Client: My target is an HxlR family transcriptional regulator from Advenella incenata: MDKNNTLASLSGLAQMKKNVSVPARSNLCPVARFGEILAGKWATPVIYRLILADGPVRFNTLQRTLRPISQKELSRHLRHFEALGMVTRQVYAEVPPRVEYLVTDFGRTLREPIEALAHWAEQYFPVSGQVHAATPDQQHALVAAAQGDRA

The starting minibinder is: SEIEEKVYEVKQAGDDDEEFVEIMEDFVLENFESPEDAEEAISILKKFFLGEDDEDPDYDVDTLILEIYQAFSDEPPEVLDAIEYLLETYFFDN

Predicted complex (target, then binder):
């Protein structure tokens, strides 16, 4: 295959890389910024599992623990946390390369807020499946009981 | 250009791993100088995306990209850069 023809055919690559843009939104309030850091169904479970592992973790181990997370979803979140400095990749020069993921000290600071949210969820949305899907009258009774009649 | 057409094809593939691998096979066959390298690269891509055995991938796409640069360092760097870009598109810009 002609190398010069290949280079000419690939000349658009540099242009396409330059055309990739990401809007910057640095003026969001702290709650909104937190929501962007932990956006989606899987962001919080991914970082929390790495925090709990307390050591290097292979990709496949994370994926099995977090089933049914897809390979694409897990890769996106690991890339996201690496870009934020919350996760590092330790690459070992082997053939094929071996890689491990490790939460950083910065990423570990998410433990406390995540566990506070988990505690809140356990209190109001327990696994029993009797969440606030009751009728309006049953819902008001549940709220009254939770607040307690302390008179 | 050829890369712009391949990017379009990748975006049309959505989450279809078989279609994406076919696009990558065509690109590799058209642009690799060594047929042995092309066969090996296609095998690596098929294993990563289509795992026919009960073997799950044990690394992410960033590690796959590293494997490709390490294994095929004798291929034109522009071709390896294009493979990285198509992988990035499939995973992160789709």
């Amino acid at each position: 295959m002609d190398k010069n023809n290949t280079l000419a055919s690939l000349s658009g690559l540099a242009q396409m890389k330059k055309n990739v843009s990401v809007p910057a939104r640095s003026n969001l309030c702290p709650v909104a910024r937190f929501g962007e850091i932990l956006a989606g169904k899987w962001a919080t479970p991914v970082i929390y599992r790495l925090i709990l592992a307390d050591g290097p973790v292979r990709f496949n181990t994370l994926q099995r623990t977090l089933r049914p997370i897809s390979q694409k979803e897990l890769s996106r979140h690991l890339r996201h946390f690496e870009a934020l400095g919350m996760v590092t990749r330790q690459v070992y020069a082997e053939v094929p390369p071996r890689v491990e993921y490790l939460v950083t000290d910065f990423g570990r600071t998410l433990r406390e807020p995540i566990e506070a949210l988990a505690h809140w969820a356990e209190q109001y949305f327990p696994v029993s499946g009797q969440v606030h899907a009751a009728t309006p009258d049953q819902q008001h009774a549940l709220v009254a009981a939770a607040q307690g009649d302390r008179a | 250009s050829e890369i712009e057409e391949k990017v379009y094809e990748v975006k049309q593939a959505g989450d279809d791993d078989e279609e994406f691998v076919e696009i990558m096979e065509d690109f590799v066959l058209e642009n690799f100088e060594s047929p042995e390298d092309a066969e090996e690269a296609i095998s690596i891509l098929k294993k990563f995306f289509l795992g026919e055995d009960d073997e799950d991938p044990d690394y992410d796409v960033d590690t796959l990209i590293l494997e490709i640069y390490q294994a095929f360092s004798d291929e034109p760097p522009e071709v390896l850069d294009a493979i990285e870009y198509l992988l990035e598109t499939y995973f992160f810009d789709n």

Where do they meet?

Consultant: At a largely basic site. Binder D15, D58 and D60 pair with target K72, R58 and R89 respectively, and binder D62 and E88 with target R79. Binder F91 and F92 rest against the target helix spanning K72 to R79. All structures and binding effects here come from computation, not measurement.

Client: If we make Y59E and F92V in the binder, do we lose affinity?

Consultant: Yes, predicted affinity falls. Loop residue Y59 only grazes the target, while F92 in helix 5 lies against target S75, R76 and R79. The variant cannot be placed reliably. Valine may cover too little of that surface, but either substitution could be responsible.

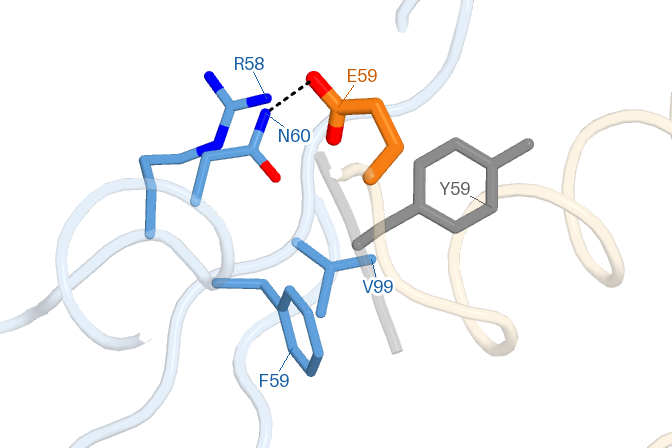
Y59E near target R58, F59, N60 and V99, with the old side chain gray, the new one orange and target residues blue. In every panel, a dashed line is a polar contact in that particular model; a bond that most other predictions lack is treated as absent in the text.

Client: Does the D53V variant lose or gain affinity relative to the current lead?

Consultant: It gains predicted affinity and becomes the current lead. Neither side chain at this loop position holds a steady target contact. Elsewhere, binder F48 gains a backbone hydrogen bond to target Q71, binder Y59 meets target V99, and binder L66 leaves target V91. The benefit may be indirect, through how the loop settles.

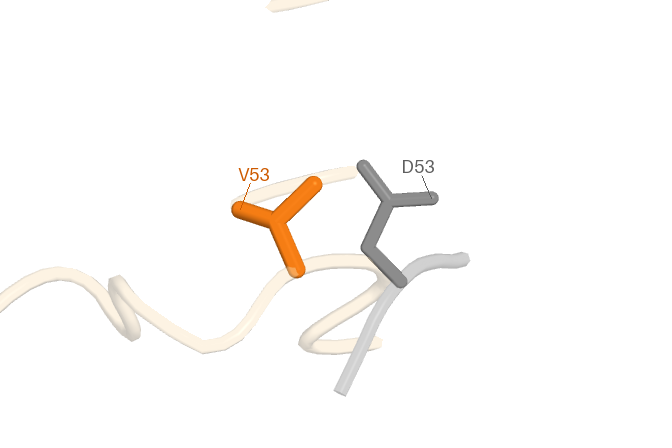
D53V, with no target residue close enough to draw.

Client: Do E84Q and N94G improve recognition of the target?

Consultant: No, modelled recognition worsens. E84 in helix 5 forms a salt bridge with target K17, which neutral glutamine hardly reaches. Terminal position 94 has no lasting contact either way. The lost charge pair is a plausible cause, though binder F48 also loses its bond to target Q71.

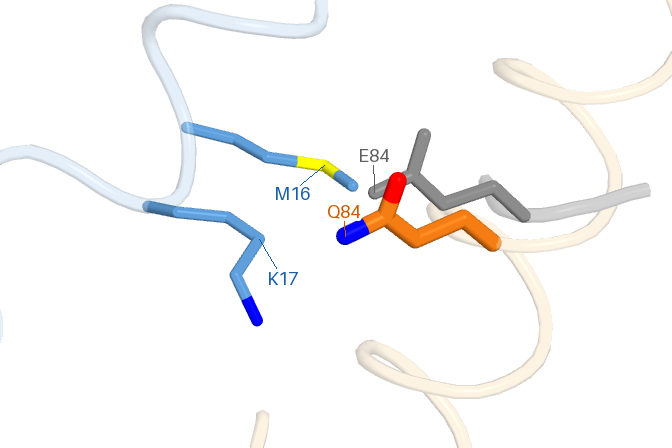
E84Q beside target M16 and K17.

Client: What is the expected effect of D81Q with F91W on binding?

Consultant: They are expected to diminish it greatly. In helix 5, D81 only brushes target L13, whereas F91 rests on target K72 and S75 and makes a backbone hydrogen bond to R76. No dependable binding arrangement emerges afterward. Tryptophan may be too bulky, although its effect is not isolated.

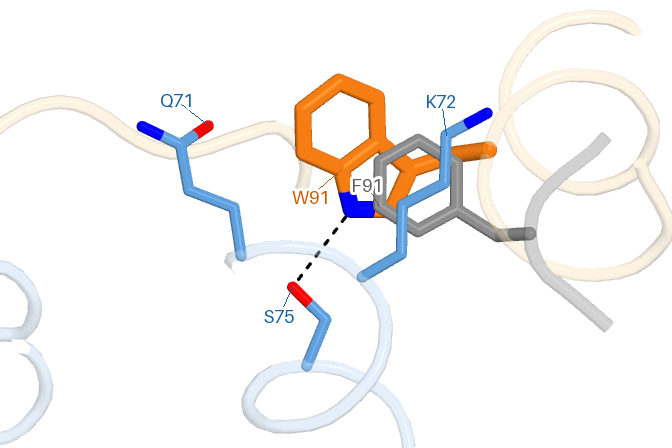
F91W beside target Q71, K72 and S75.

Client: If D58S and E88M were the only differences from the current lead, would binding remain the same?

Consultant: No, predicted binding would decrease sharply. Loop residue D58 pairs with target R58 and hydrogen-bonds to the backbone of target F59 and N60. E88 in helix 5 pairs with target R79. The variant has no clear placement, plausibly because neither replacement can form a salt bridge.

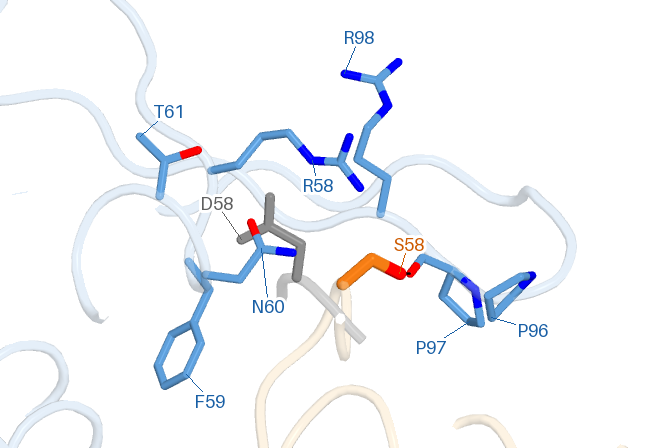
D58S with target R58, F59, N60 and nearby residues.

Client: If we make E39D, do we lose affinity?

Consultant: Yes, computed affinity falls. Neither acid at this helix 3 position steadily touches the target. Binder F48 loses its backbone bond to target Q71, but the contacts do not explain why.

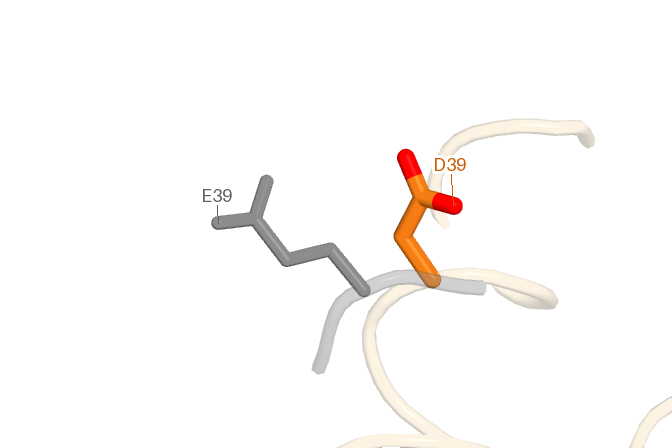
E39D, with no target residue within drawing range.

Client: Does the E67D variant lose or gain affinity?

Consultant: It is predicted to lose a great deal. E67 in helix 4 leans on target P97, and with aspartate the binder's position becomes uncertain. The charge is unchanged, so glutamate's extra methylene probably matters, for reach or for helix stability.

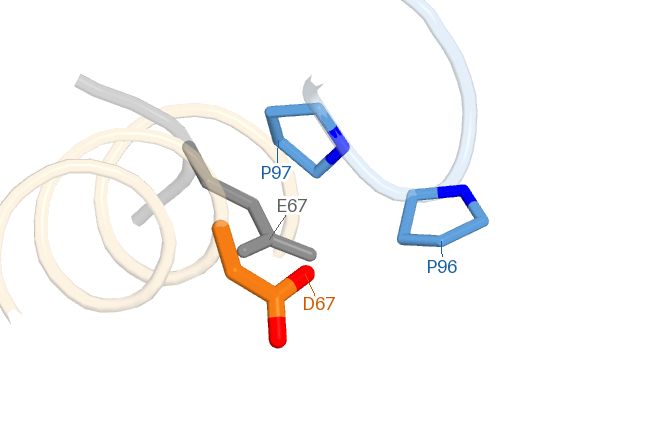
E67D beside target P96 and P97.

Client: Does E84Y with F91W confer improved recognition?

Consultant: No, predicted recognition worsens severely. Tyrosine cannot keep E84's salt bridge to target K17, and tryptophan enlarges the ring lying against target K72 and S75. The new contacts cannot be assigned with confidence. Both F91W variants fare badly, which casts suspicion on tryptophan without proving it responsible.

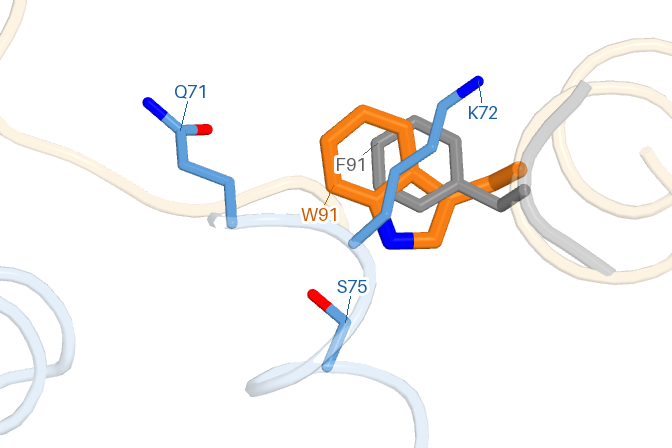
F91W with target Q71, K72 and S75.

Client: What effect should I expect from F49W with T63K?

Consultant: Expect much weaker binding. F49 in helix 3 skims target Q71, while T63 in helix 4 hydrogen-bonds to target R89 and touches P97. No trustworthy complex is predicted. Lysine could be repelled by that arginine, though the larger ring at 49 may also interfere.

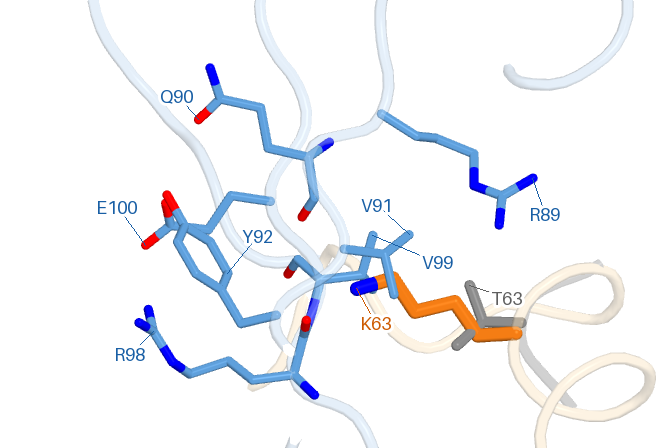
T63K laid onto the earlier design's pose, near target residues including R89, V91 and V99.

Client: With only K47D and D56R added, would binding remain the same?

Consultant: No, predicted binding would increase greatly, making this the current lead, with D53V retained. Loop residue D56 scarcely meets target N60, but R56 makes a backbone hydrogen bond to it, hydrogen-bonds to target Q63 and lies against Q71. Binder V53 now engages target N60 too, and binder G14 bonds to target K72. Arginine's reach probably suits this polar patch. Position 47 in helix 3 has no steady contact, but an indirect contribution remains possible.

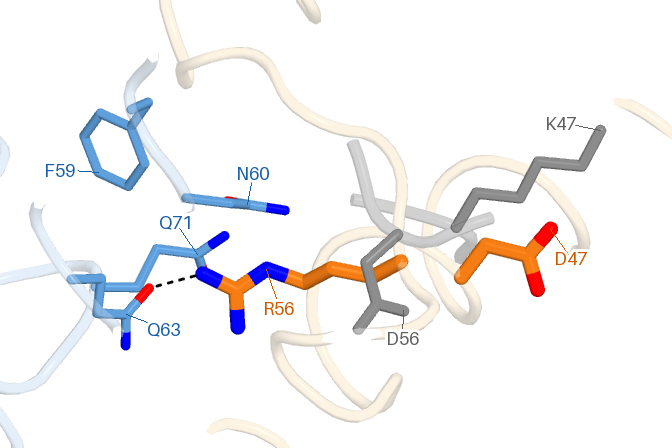
D56R and K47D, with target F59, N60, Q63 and Q71.

Client: If we make D60T and F91Y, do we lose affinity?

Consultant: Yes, modelled affinity falls steeply. Loop residue D60 pairs with target R89 and hydrogen-bonds to Y101; threonine does neither. Binder Y91 hydrogen-bonds to target Q71 but gives up S75 and R76. The binder shifts, its D62 picking up target R89 while its D15 loses target K72. Either the missing charge or the added ring hydroxyl could drive this.

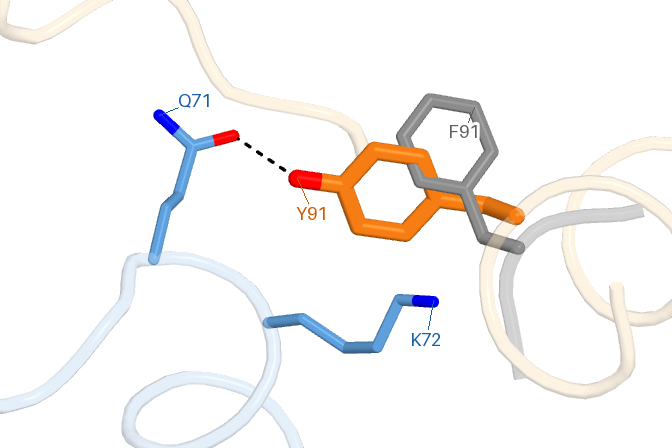
F91Y near target Q71 and K72, with the old binder laid onto the new pose.

Client: Does the variant with V7A and P57V lose or gain affinity?

Consultant: It gains affinity in the prediction, and both substitutions join the current lead. Position 7 in helix 1 has no stable contact just before or after, and loop position 57 keeps its backbone hydrogen bond to target N60. Replacing proline might relax the loop, but the contacts leave the gain unexplained.

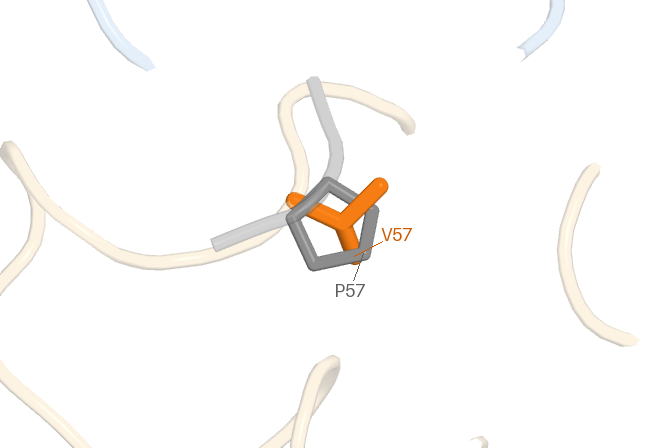
P57V, with the old binder laid onto the new pose and no target residue near enough to draw.

Client: Do I68L and Y69K improve recognition?

Consultant: No, predicted recognition is about the same, so the current lead stays. These helix 4 positions make no persistent target contact in either design, which may explain their tolerance.

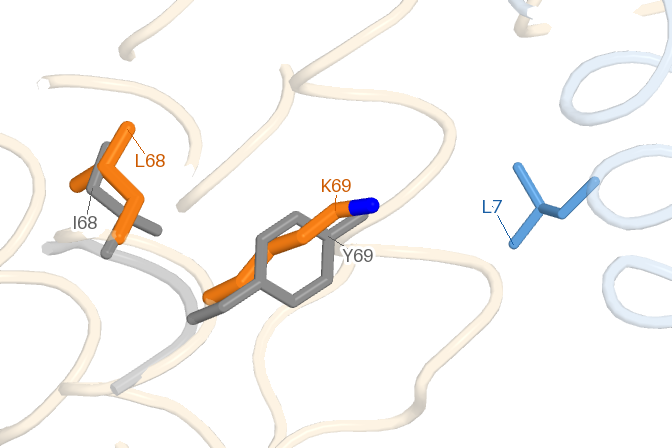
Y69K and I68L, with target L7.

Client: What is the expected effect of D37N with E67R?

Consultant: They are expected to diminish binding greatly. Position 37 in helix 3 stays out of steady contact, while arginine at 67 loses the contact with target P97. The binder shifts, breaking backbone bonds from its F48 to target Q71 and its V53 to target N60. Charge reversal may suit this basic site poorly.

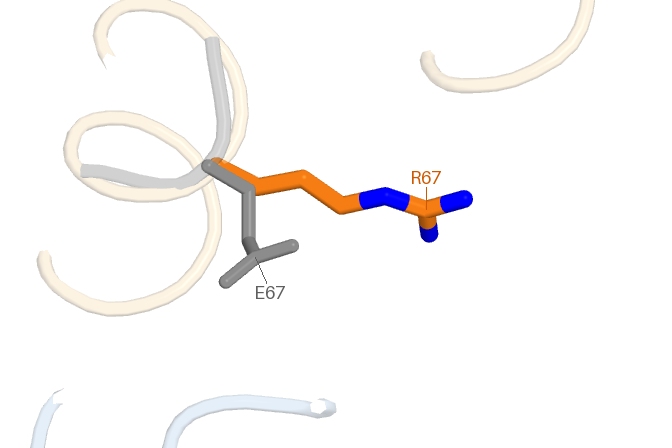
E67R, with the old binder laid onto the new pose and no target residue in drawing range.

Client: If L45I and E67R were the only differences, would binding remain the same?

Consultant: No, computed binding would decrease sharply. Position 45 in helix 3 has no regular target partner either way. Here R67 still touches target P97, yet the binder shifts and loses those same backbone bonds. E67R is the common suspect, and touching the proline appears insufficient.

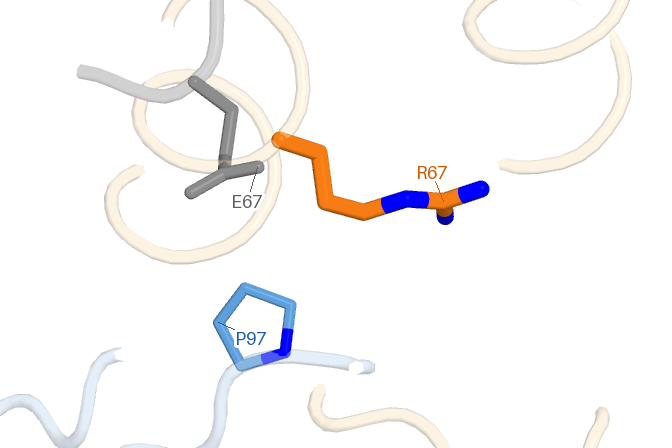
E67R beside target P97.

Client: If we make I65S and F91L, do we lose affinity?

Consultant: Yes, predicted affinity falls. Leucine keeps the contact with target K72 and the backbone bond to R76, but loses the ring's contacts with Q71 and S75. Position 65 in helix 4 has no steady target contact, though serine could weaken the binder's own packing.

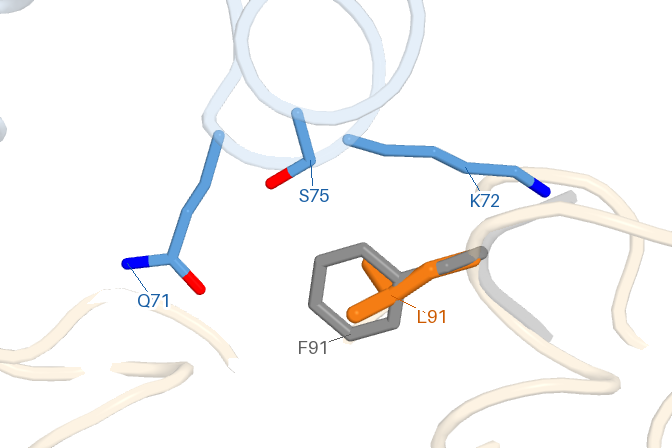
F91L beside target Q71, K72 and S75.

Client: Which design comes out best?

Consultant: The one carrying V7A, K47D, D53V, D56R and P57V, predicted to bind far better than the start: SEIEEKAYEVKQAGDDDEEFVEIMEDFVLENFESPEDAEEAISILKDFFLGEVDERVDYDVDTLILEIYQAFSDEPPEVLDAIEYLLETYFFDN

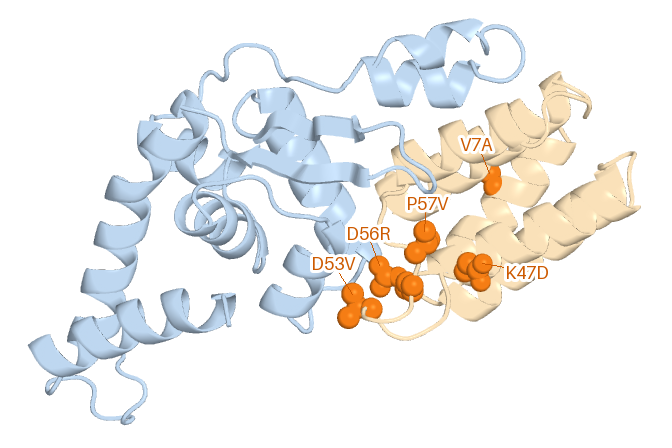
The final complex, with the target pale blue, the binder pale orange and side chains that differ from the start as orange spheres.

Client: What does this target want from a binder?

Consultant: The predictions favor acids facing its basic residues: binder D58 at target R58, D60 at R89, D62 and E88 at R79, and E84 near K17 and K18. They favor phenylalanines at binder 91 and 92 against the target helix, a small hydrogen-bonding threonine at 63, and glutamate at 67. In the binder loop, they favor valines at 53 and 57 and arginine at 56, all making backbone bonds to target N60.

They disfavor removing those interface acids, shortening E67, placing positive charge at binder 63 or 67, and replacing F91 with tryptophan, tyrosine or leucine. Most of these preferences come from paired substitutions, so valine at 53 and glutamate at 67 have the most direct support.